# Mutating a nanobody against an LLM class flavin-dependent oxidoreductase

The target is an LLM class flavin-dependent oxidoreductase from Actinomycetes.

Target sequence: MPPVQVGLGVLRPRMAELAGELADVAITWLTPAAYLRDTVVPALRAGADKAGRAVPRVVVIVPVALTGTGREATELALASNAGHMQLPHYADMLGRSGIDVDMKADPEASGKALVGGDAFLFGDADELRGKFEAFTAAGVDEIVLNVTGVAMTEGPAAALRELETLLRLVDAA

Starting nanobody, numbered sequentially rather than by an antibody scheme: DVQLVESGGGLVQPGGSLRLSCAASESISKFFFMAWYRQGPGEQRELVAVIARKGYPNYADSVKGRFTISRDNAKNMVYLLMSNLRPEDTAVYYCNRLYYGPWGQGTQVTVSS

The two are predicted to dock like this:
Amino acid sequence: MPPVQVGLGVLRPRMAELAGELADVAITWLTPAAYLRDTVVPALRAGADKAGRAVPRVVVIVPVALTGTGREATELALASNAGHMQLPHYADMLGRSGIDVDMKADPEASGKALVGGDAFLFGDADELRGKFEAFTAAGVDEIVLNVTGVAMTEGPAAALRELETLLRLVDAA
Amino acid sequence: DVQLVESGGGLVQPGGSLRLSCAASESISKFFFMAWYRQGPGEQRELVAVIARKGYPNYADSVKGRFTISRDNAKNMVYLLMSNLRPEDTAVYYCNRLYYGPWGQGTQVTVSS
Repeated sequence: MPPVQVGLGVLRPRMAELAGELADVAITWLTPAAYLRDTVVPALRAGADKAGRAVPRVVVIVPVALTGTGREATELALASNAGHMQLPHYADMLGRSGIDVDMKADPEASGKALVGGDAFLFGDADELRGKFEAFTAAGVDEIVLNVTGVAMTEGPAAALRELETLLRLVDAA
Repeated sequence: DVQLVESGGGLVQPGGSLRLSCAASESISKFFFMAWYRQGPGEQRELVAVIARKGYPNYADSVKGRFTISRDNAKNMVYLLMSNLRPEDTAVYYCNRLYYGPWGQGTQVTVSS
């Protein structure tokens, strides 16, 4: 019987420290690479050291889209993550990352901040490769691509094609 | 601020249909998303349908297959076609930009035999 691994969803430093103490995998969502490097991974390490364990495998799920004719990064980010930006835990994590969002005051500025801070990844093939490398450099072991922005604006068939294109880009590198 | 006026509500029997309209005071083509929400008695307002600027729609599970959102940029209108209505669809329906604050008066839909 294969061993069972325990994964914990991690957003803020306290839960990251707990994941270091107890989990085999730490899973994050909507977290920029710099935040992972500066806050999450150090907290995971602190928890792991306290418990005498290896640092958990780090898995990040990132919203992403390629540039394309007629695409606007802010629209895609809002389609993908407007709900998250309204949640206090996400707004706090984003603020710790230098990404200031206020969906009540200015949804479009909030979406722009998400893209500008690389919490929502947008770019051509070369730009996205560089952004993925930032996650690897931050200590991320696995990147899971989320194309919900494309799904919400262009439909599920377009989202599937987007994911296929993105996977070829990572494989060709 | 854009002014949004909802209309087309009414009393309808279960299984019936209604078409709600939303008239905007300025061009809706500049808004990334237009949406319909509803609020039943004693309930929180909930998102019912969203339409992206390019016309792709998304629906709450509770209305999927029964409701159709559309937009007509030439007439500056957003519509919600409601089919196979059920008593639980009874609510005040609101049109707005996705996740924006100020609300209009809405239009009442009552589904009753």

All structures and binding outcomes here are computed predictions, not laboratory measurements.

## Trial 1: Arg53→Asp

Mutating Arg53→Asp in the nanobody's CDR2 is expected to reduce affinity sharply. The arginine forms salt bridges with the target's Glu72 and Glu75, whereas the aspartate variant has no reliable bound pose. Putting a negative charge beside these glutamates probably turns attraction into repulsion. The starting sequence remains the working design.

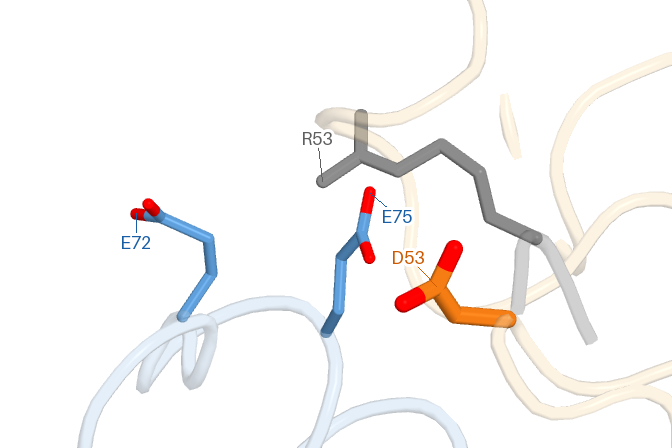
Arg53→Asp beside target Glu72 and Glu75, with the old side chain in gray, the new one in orange and target residues in blue. The close-ups each come from a single predicted structure, whose polar contacts are dashed; the discussion ignores those that don't recur across predictions.

## Trial 2: Tyr99→Val

With Tyr99→Val in CDR3, the modelled interface deteriorates badly. The tyrosine lies against Ala82 and Gln86 on a target helix and Met103 in a neighbouring loop. With valine, the nanobody cannot be placed with confidence, perhaps because a short, branched side chain cannot span that surface.

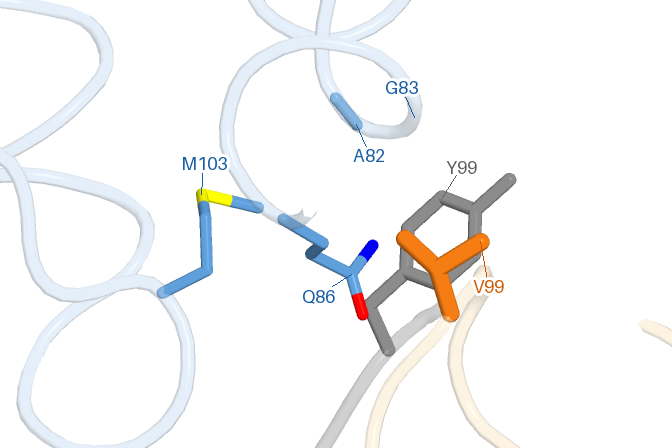
Tyr99→Val with target Ala82, Gly83, Gln86 and Met103.

## Trial 3: Phe32→Asn

The CDR1 mutation Phe32→Asn is expected to reduce affinity. Phenylalanine nestles among the target's Glu72, Thr74, Glu75, Leu78 and Glu108, and replacing it leaves the pose uncertain. Even glutamates have nonpolar carbon stems, which a broad ring probably covers better than a small, polar amide does.

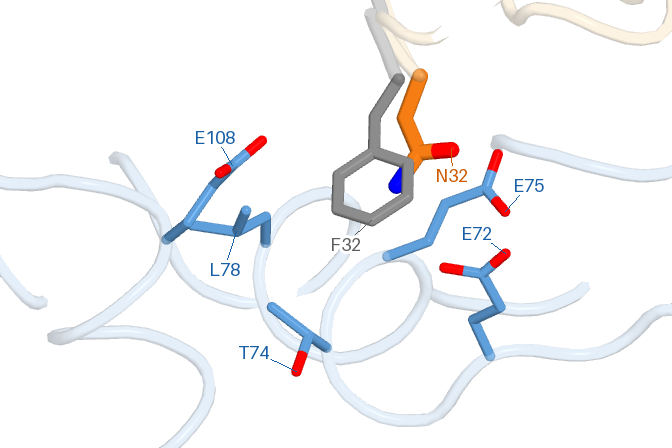
Phe32→Asn overlaid on the earlier pose, with target Glu72, Thr74, Glu75, Leu78 and Glu108.

## Trial 4: Phe32→Thr and Tyr56→Leu

Pairing Phe32→Thr in CDR1 with Tyr56→Leu in CDR2 makes the modelled interface deteriorate severely. The nanobody gives up the ring beside target Thr74 and Glu75, along with the ring covering target Thr153, Glu154 and Gly155. No dependable pose emerges. Lost aromatic packing is a plausible cause, but the effects of the mutations cannot be separated.

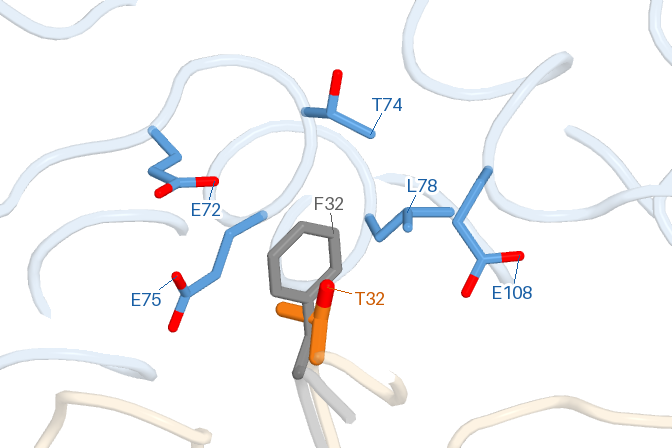
Phe32→Thr among target Glu72, Thr74, Glu75, Leu78 and Glu108.

## Trial 5: Lys54→Arg

Lys54→Arg in CDR2 is expected to enhance affinity. The lysine donates a hydrogen bond to the backbone of target Gly70. Arginine instead rests against Gly70 and reaches target Glu154, touching it and forming a salt bridge. It also approaches the target's positively charged Arg71, but the new attraction apparently outweighs that repulsion. Arg54 joins the working design.

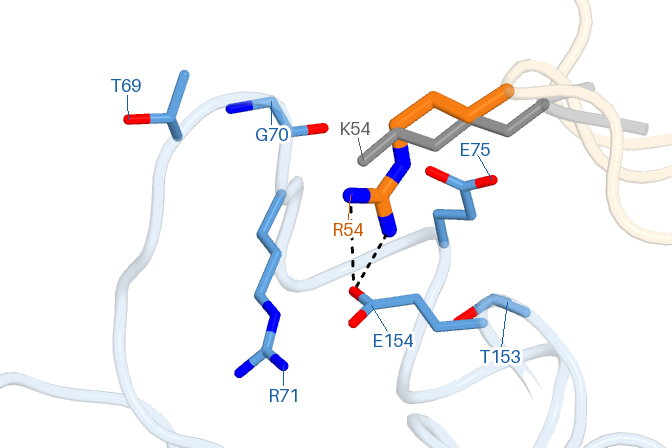
Lys54→Arg with nearby target residues, including Gly70, Arg71 and Glu154.

## Trial 6: Arg53→Lys and Tyr56→Phe

When CDR2 receives Arg53→Lys and Tyr56→Phe together, the modelled interface improves. Lys53 keeps the salt bridge to target Glu72, though not the one to Glu75. Phe56 covers target Thr153, Glu154 and Gly155 just as tyrosine does, suggesting that the hydroxyl is dispensable. These contacts do not explain the gain, and neither mutation can be credited alone. Both are carried forward.

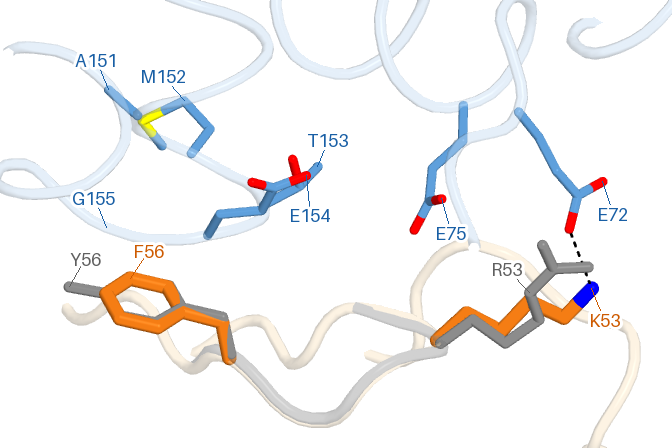
Arg53→Lys and Tyr56→Phe with target Glu72, Glu75 and the stretch from Ala151 to Gly155.

## Trial 7: Tyr100→Leu

In CDR3, Tyr100→Leu is expected to reduce affinity substantially. The tyrosine leans on target Pro107, while leucine finds no consistent partner. Aromatic rings often stack well against proline, so hydrophobicity alone may be insufficient here. The working design keeps Tyr100.

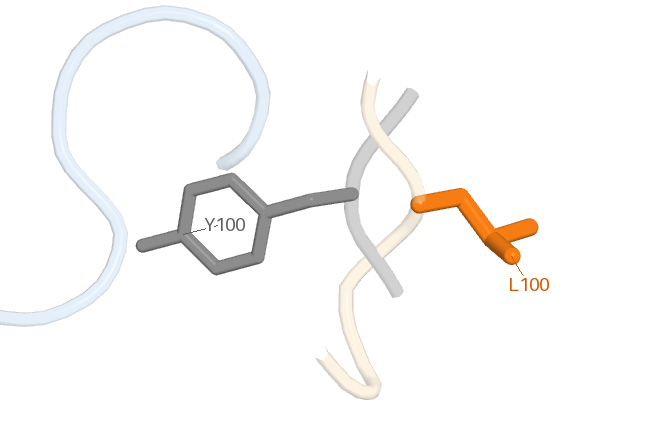
Tyr100→Leu with the old binder overlaid on the new pose and no target residue near enough to draw.

## Trial 8: Phe32→Lys and Phe56→His

After Phe32→Lys in CDR1 and Phe56→His in CDR2, the modelled interface deteriorates greatly. Lysine might seem a match for the target glutamates around Phe32, and histidine retains a ring to offer target Thr153 through Gly155. Yet the variant has no trustworthy pose. Greater polarity may undermine packing at either site or at both.

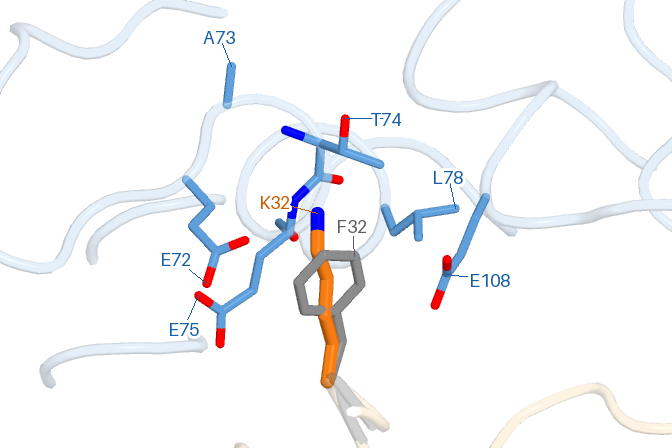
Phe32→Lys superimposed on the earlier pose, with target Glu72 through Glu75, Leu78 and Glu108.

## Trial 9: Phe33→Leu

With Phe33→Leu in CDR1, the modelled interface improves. Phenylalanine touches target Glu75, Ala79 and Thr153. Leucine exchanges Thr153 for Leu78, concentrating its contacts on one helix.

The neighbours adjust too. Binder Lys53 gains a backbone hydrogen bond to target Glu75, binder Arg54 hydrogen-bonds to the backbone of target Gly70, and binder Phe56 reaches target Met152. Meanwhile, Phe32 loses touch with target Leu78, and Arg54 stops packing against target Arg71 and Glu154. The smaller side chain may let CDR2 settle more comfortably. Leu33 enters the working design.

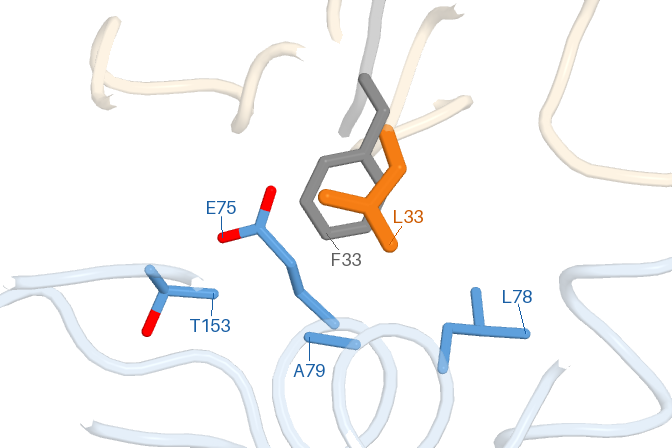
Phe33→Leu beside target Glu75, Leu78, Ala79 and Thr153.

## Trial 10: Phe32→Lys

On its own, Phe32→Lys is expected to reduce affinity steeply. The CDR1 ring now sits against target Glu72, Thr74, Glu75 and Glu108, and the lysine variant cannot be positioned reliably. Complementary charge appears to be no substitute for the ring's shape, even in such acidic surroundings.

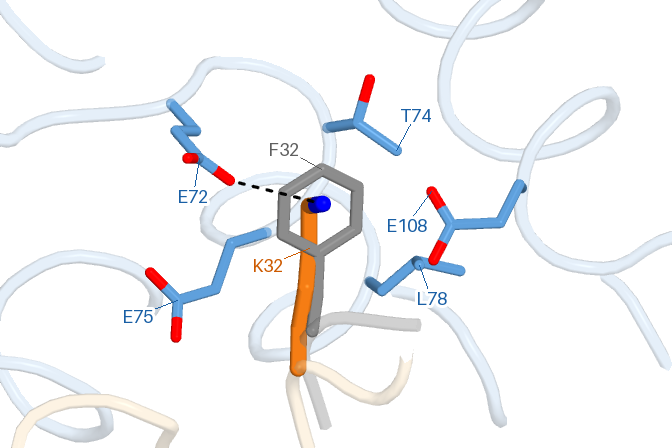
Phe32→Lys with target Glu72, Thr74, Glu75, Leu78 and Glu108.

## Trial 11: Tyr100→Arg

Tyr100→Arg in CDR3 makes the modelled interface deteriorate markedly. Tyrosine covers target Ala105 and Pro107, whereas arginine lies against target Gln86, and binder Tyr99 picks up the proline contact.

Elsewhere, Arg54 loses its hydrogen bond to target Gly70, Phe56 parts from target Met152, and binder Arg97 loses a salt bridge to target Asp106. Tyr100 may therefore help seat the whole nanobody, and it stays.

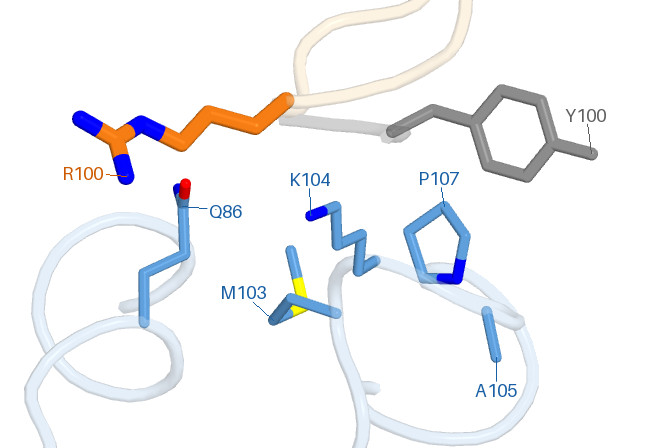
Tyr100→Arg near target Gln86, Met103, Lys104, Ala105 and Pro107.

## Trial 12: Phe32→His

Introducing Phe32→His in CDR1 is expected to reduce affinity greatly. Histidine retains the packing against target Thr74, Glu75 and Glu108, and even hydrogen-bonds to Glu72. However, binder Phe56, Arg97 and Leu98 lose their respective contacts with target Met152, Asp106 and Ala82. The smaller, more polar ring may shift the nanobody at a cost that a local hydrogen bond cannot repay.

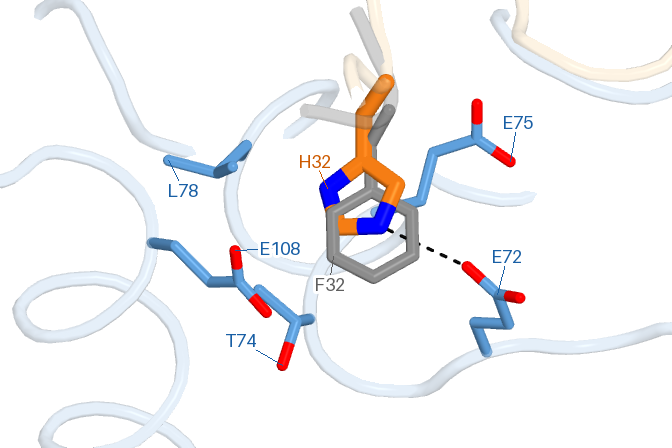
Phe32→His among target Glu72, Thr74, Glu75, Leu78 and Glu108.

## Trial 13: Phe32→Leu and Leu98→Met

With Phe32→Leu in CDR1 and Leu98→Met in CDR3, the modelled interface deteriorates sharply. In the working design, Phe32 occupies the glutamate-lined patch and Leu98 touches target Ala82. Both replacements are hydrophobic, yet no convincing pose results. This fits a need for a flat, nonpolar ring at position 32, although the methionine could also be responsible.

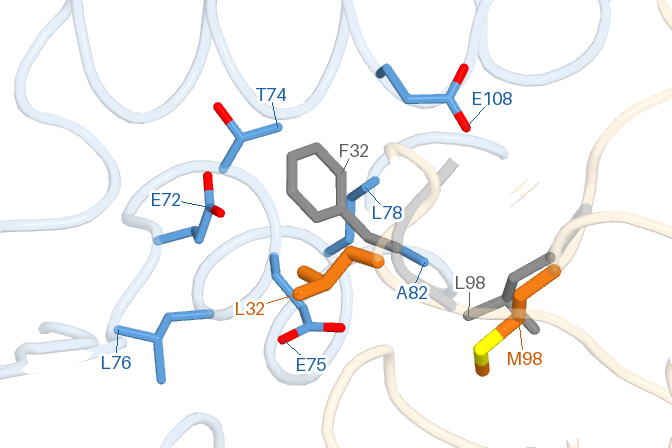
Phe32→Leu and Leu98→Met overlaid on the earlier pose, with target residues including Glu72, Thr74, Glu75, Ala82 and Glu108.

## Trial 14: Asn58→Asp

Asn58→Asp in CDR2 is expected to reduce affinity by a wide margin. Asparagine rests against target Met152 and hydrogen-bonds to its backbone, while the variant's placement is uncertain. Aspartate has nearly the same shape, but its charged side chain cannot donate a hydrogen bond, which probably matters here.

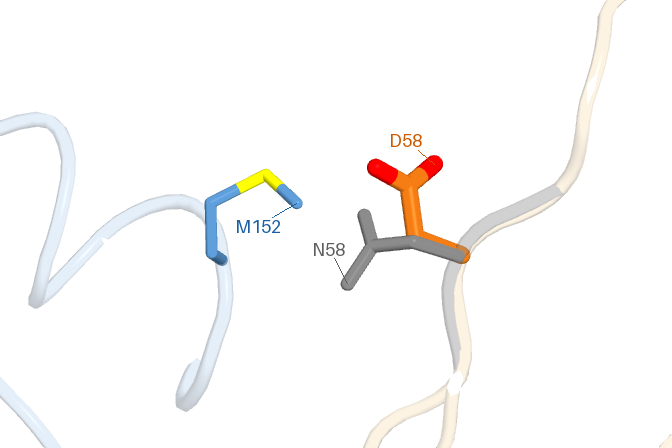
Asn58→Asp superimposed on the earlier pose beside target Met152.

## Trial 15: Phe31→His and Pro102→Ser

Combining Phe31→His in CDR1 with Pro102→Ser in CDR3 causes the modelled interface to deteriorate badly. Phe31 lies against target Glu108, which histidine only grazes. Pro102 has a marginal contact with target Lys104, and serine makes no lasting contact. The links from binder Phe56, Arg97 and Leu98 to target Met152, Asp106 and Ala82 also disappear. Weaker packing or a more flexible CDR3 could account for the result.

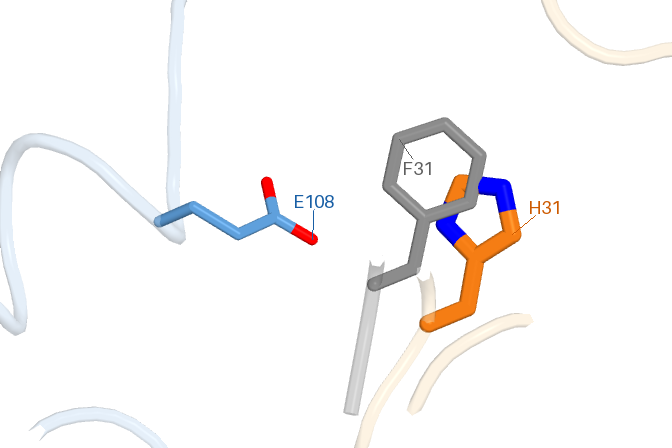
Phe31→His next to target Glu108.

## Trial 16: Leu33→Gly and Gly101→Ala

Together, Leu33→Gly in CDR1 and Gly101→Ala in CDR3 are expected to reduce affinity drastically. The first removes the side chain that meets target Glu75, Leu78 and Ala79. The second adds a methyl group where the binder's backbone hydrogen-bonds to the backbone of target Lys104. The pose becomes unreliable, possibly through a cavity at position 33, strain at position 101, or both.

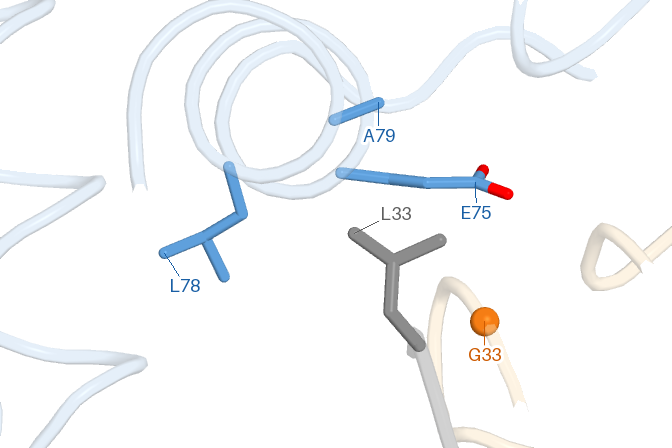
Leu33→Gly with target Glu75, Leu78 and Ala79.

## Trial 17: Phe31→Tyr and Tyr99→Phe

When Phe31→Tyr in CDR1 accompanies Tyr99→Phe in CDR3, the modelled interface deteriorates severely. Tyr31 only brushes target Glu108, where phenylalanine fits closely, while Phe99 preserves the contacts with target Ala82, Gly83, Gln86 and Met103. Binder Arg97, Leu98 and Tyr100 lose their respective contacts with target Asp106, Ala82 and Ala105. Adding or removing a hydroxyl may be enough to shift CDR3, but which mutation matters is unresolved. Neither is kept.

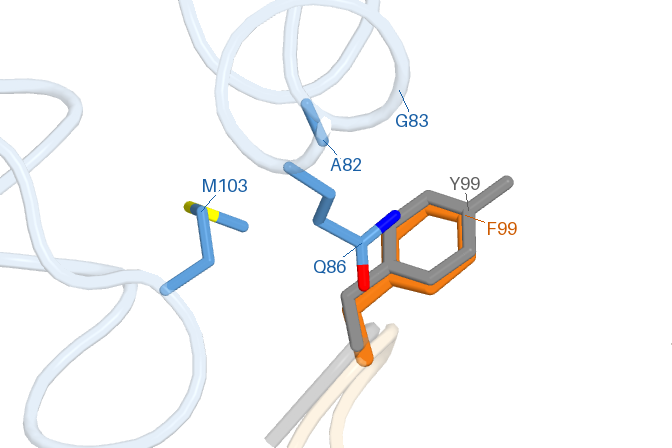
Tyr99→Phe with target Ala82, Gly83, Gln86 and Met103.

## The resulting design

The best design is the one from trial 9, carrying Phe33→Leu, Arg53→Lys, Lys54→Arg and Tyr56→Phe. Its interface is modelled with confidence, and its predicted binding is far better than that of the starting nanobody.

Final sequence: DVQLVESGGGLVQPGGSLRLSCAASESISKFFLMAWYRQGPGEQRELVAVIAKRGFPNYADSVKGRFTISRDNAKNMVYLLMSNLRPEDTAVYYCNRLYYGPWGQGTQVTVSS

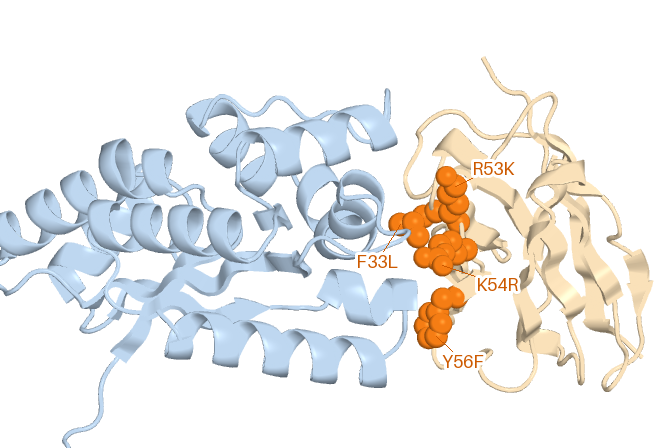
The whole final complex, with the target in pale blue, the binder in pale orange and the side chains that differ from the start as orange spheres.

## What this target wants from a binder

In CDR1, the predictions favor nonpolar packing despite the target's acidic surface. Phenylalanine at position 32 outperforms asparagine, lysine and histidine in single mutations. At position 33, leucine suits the target helix around Leu78 better than phenylalanine does.

In CDR2, they favor a positive side chain at position 53, facing target Glu72, and arginine over lysine at position 54, beside target Gly70. Phe56 and Asn58 hold the target segment from Met152 to Gly155 with a ring and a neutral amide. Lys53 and Phe56 are supported as an improvement only as a pair.

In CDR3, they favor tyrosines at positions 99 and 100, the first spanning target Ala82, Gln86 and Met103 and the second covering target Pro107. Binder Arg97 supplies salt bridges to target Asp106 and Glu108, although no trial varies it. Binder Phe31, Leu98 and Gly101 also make contacts, but change only in paired mutations, so their individual requirements are less certain.

The predictions argue against acidic residues at positions 53 and 58, against giving up the rings at positions 32, 99 and 100, and against trading close packing for a charge or hydrogen bond simply because the nearby target residues are polar.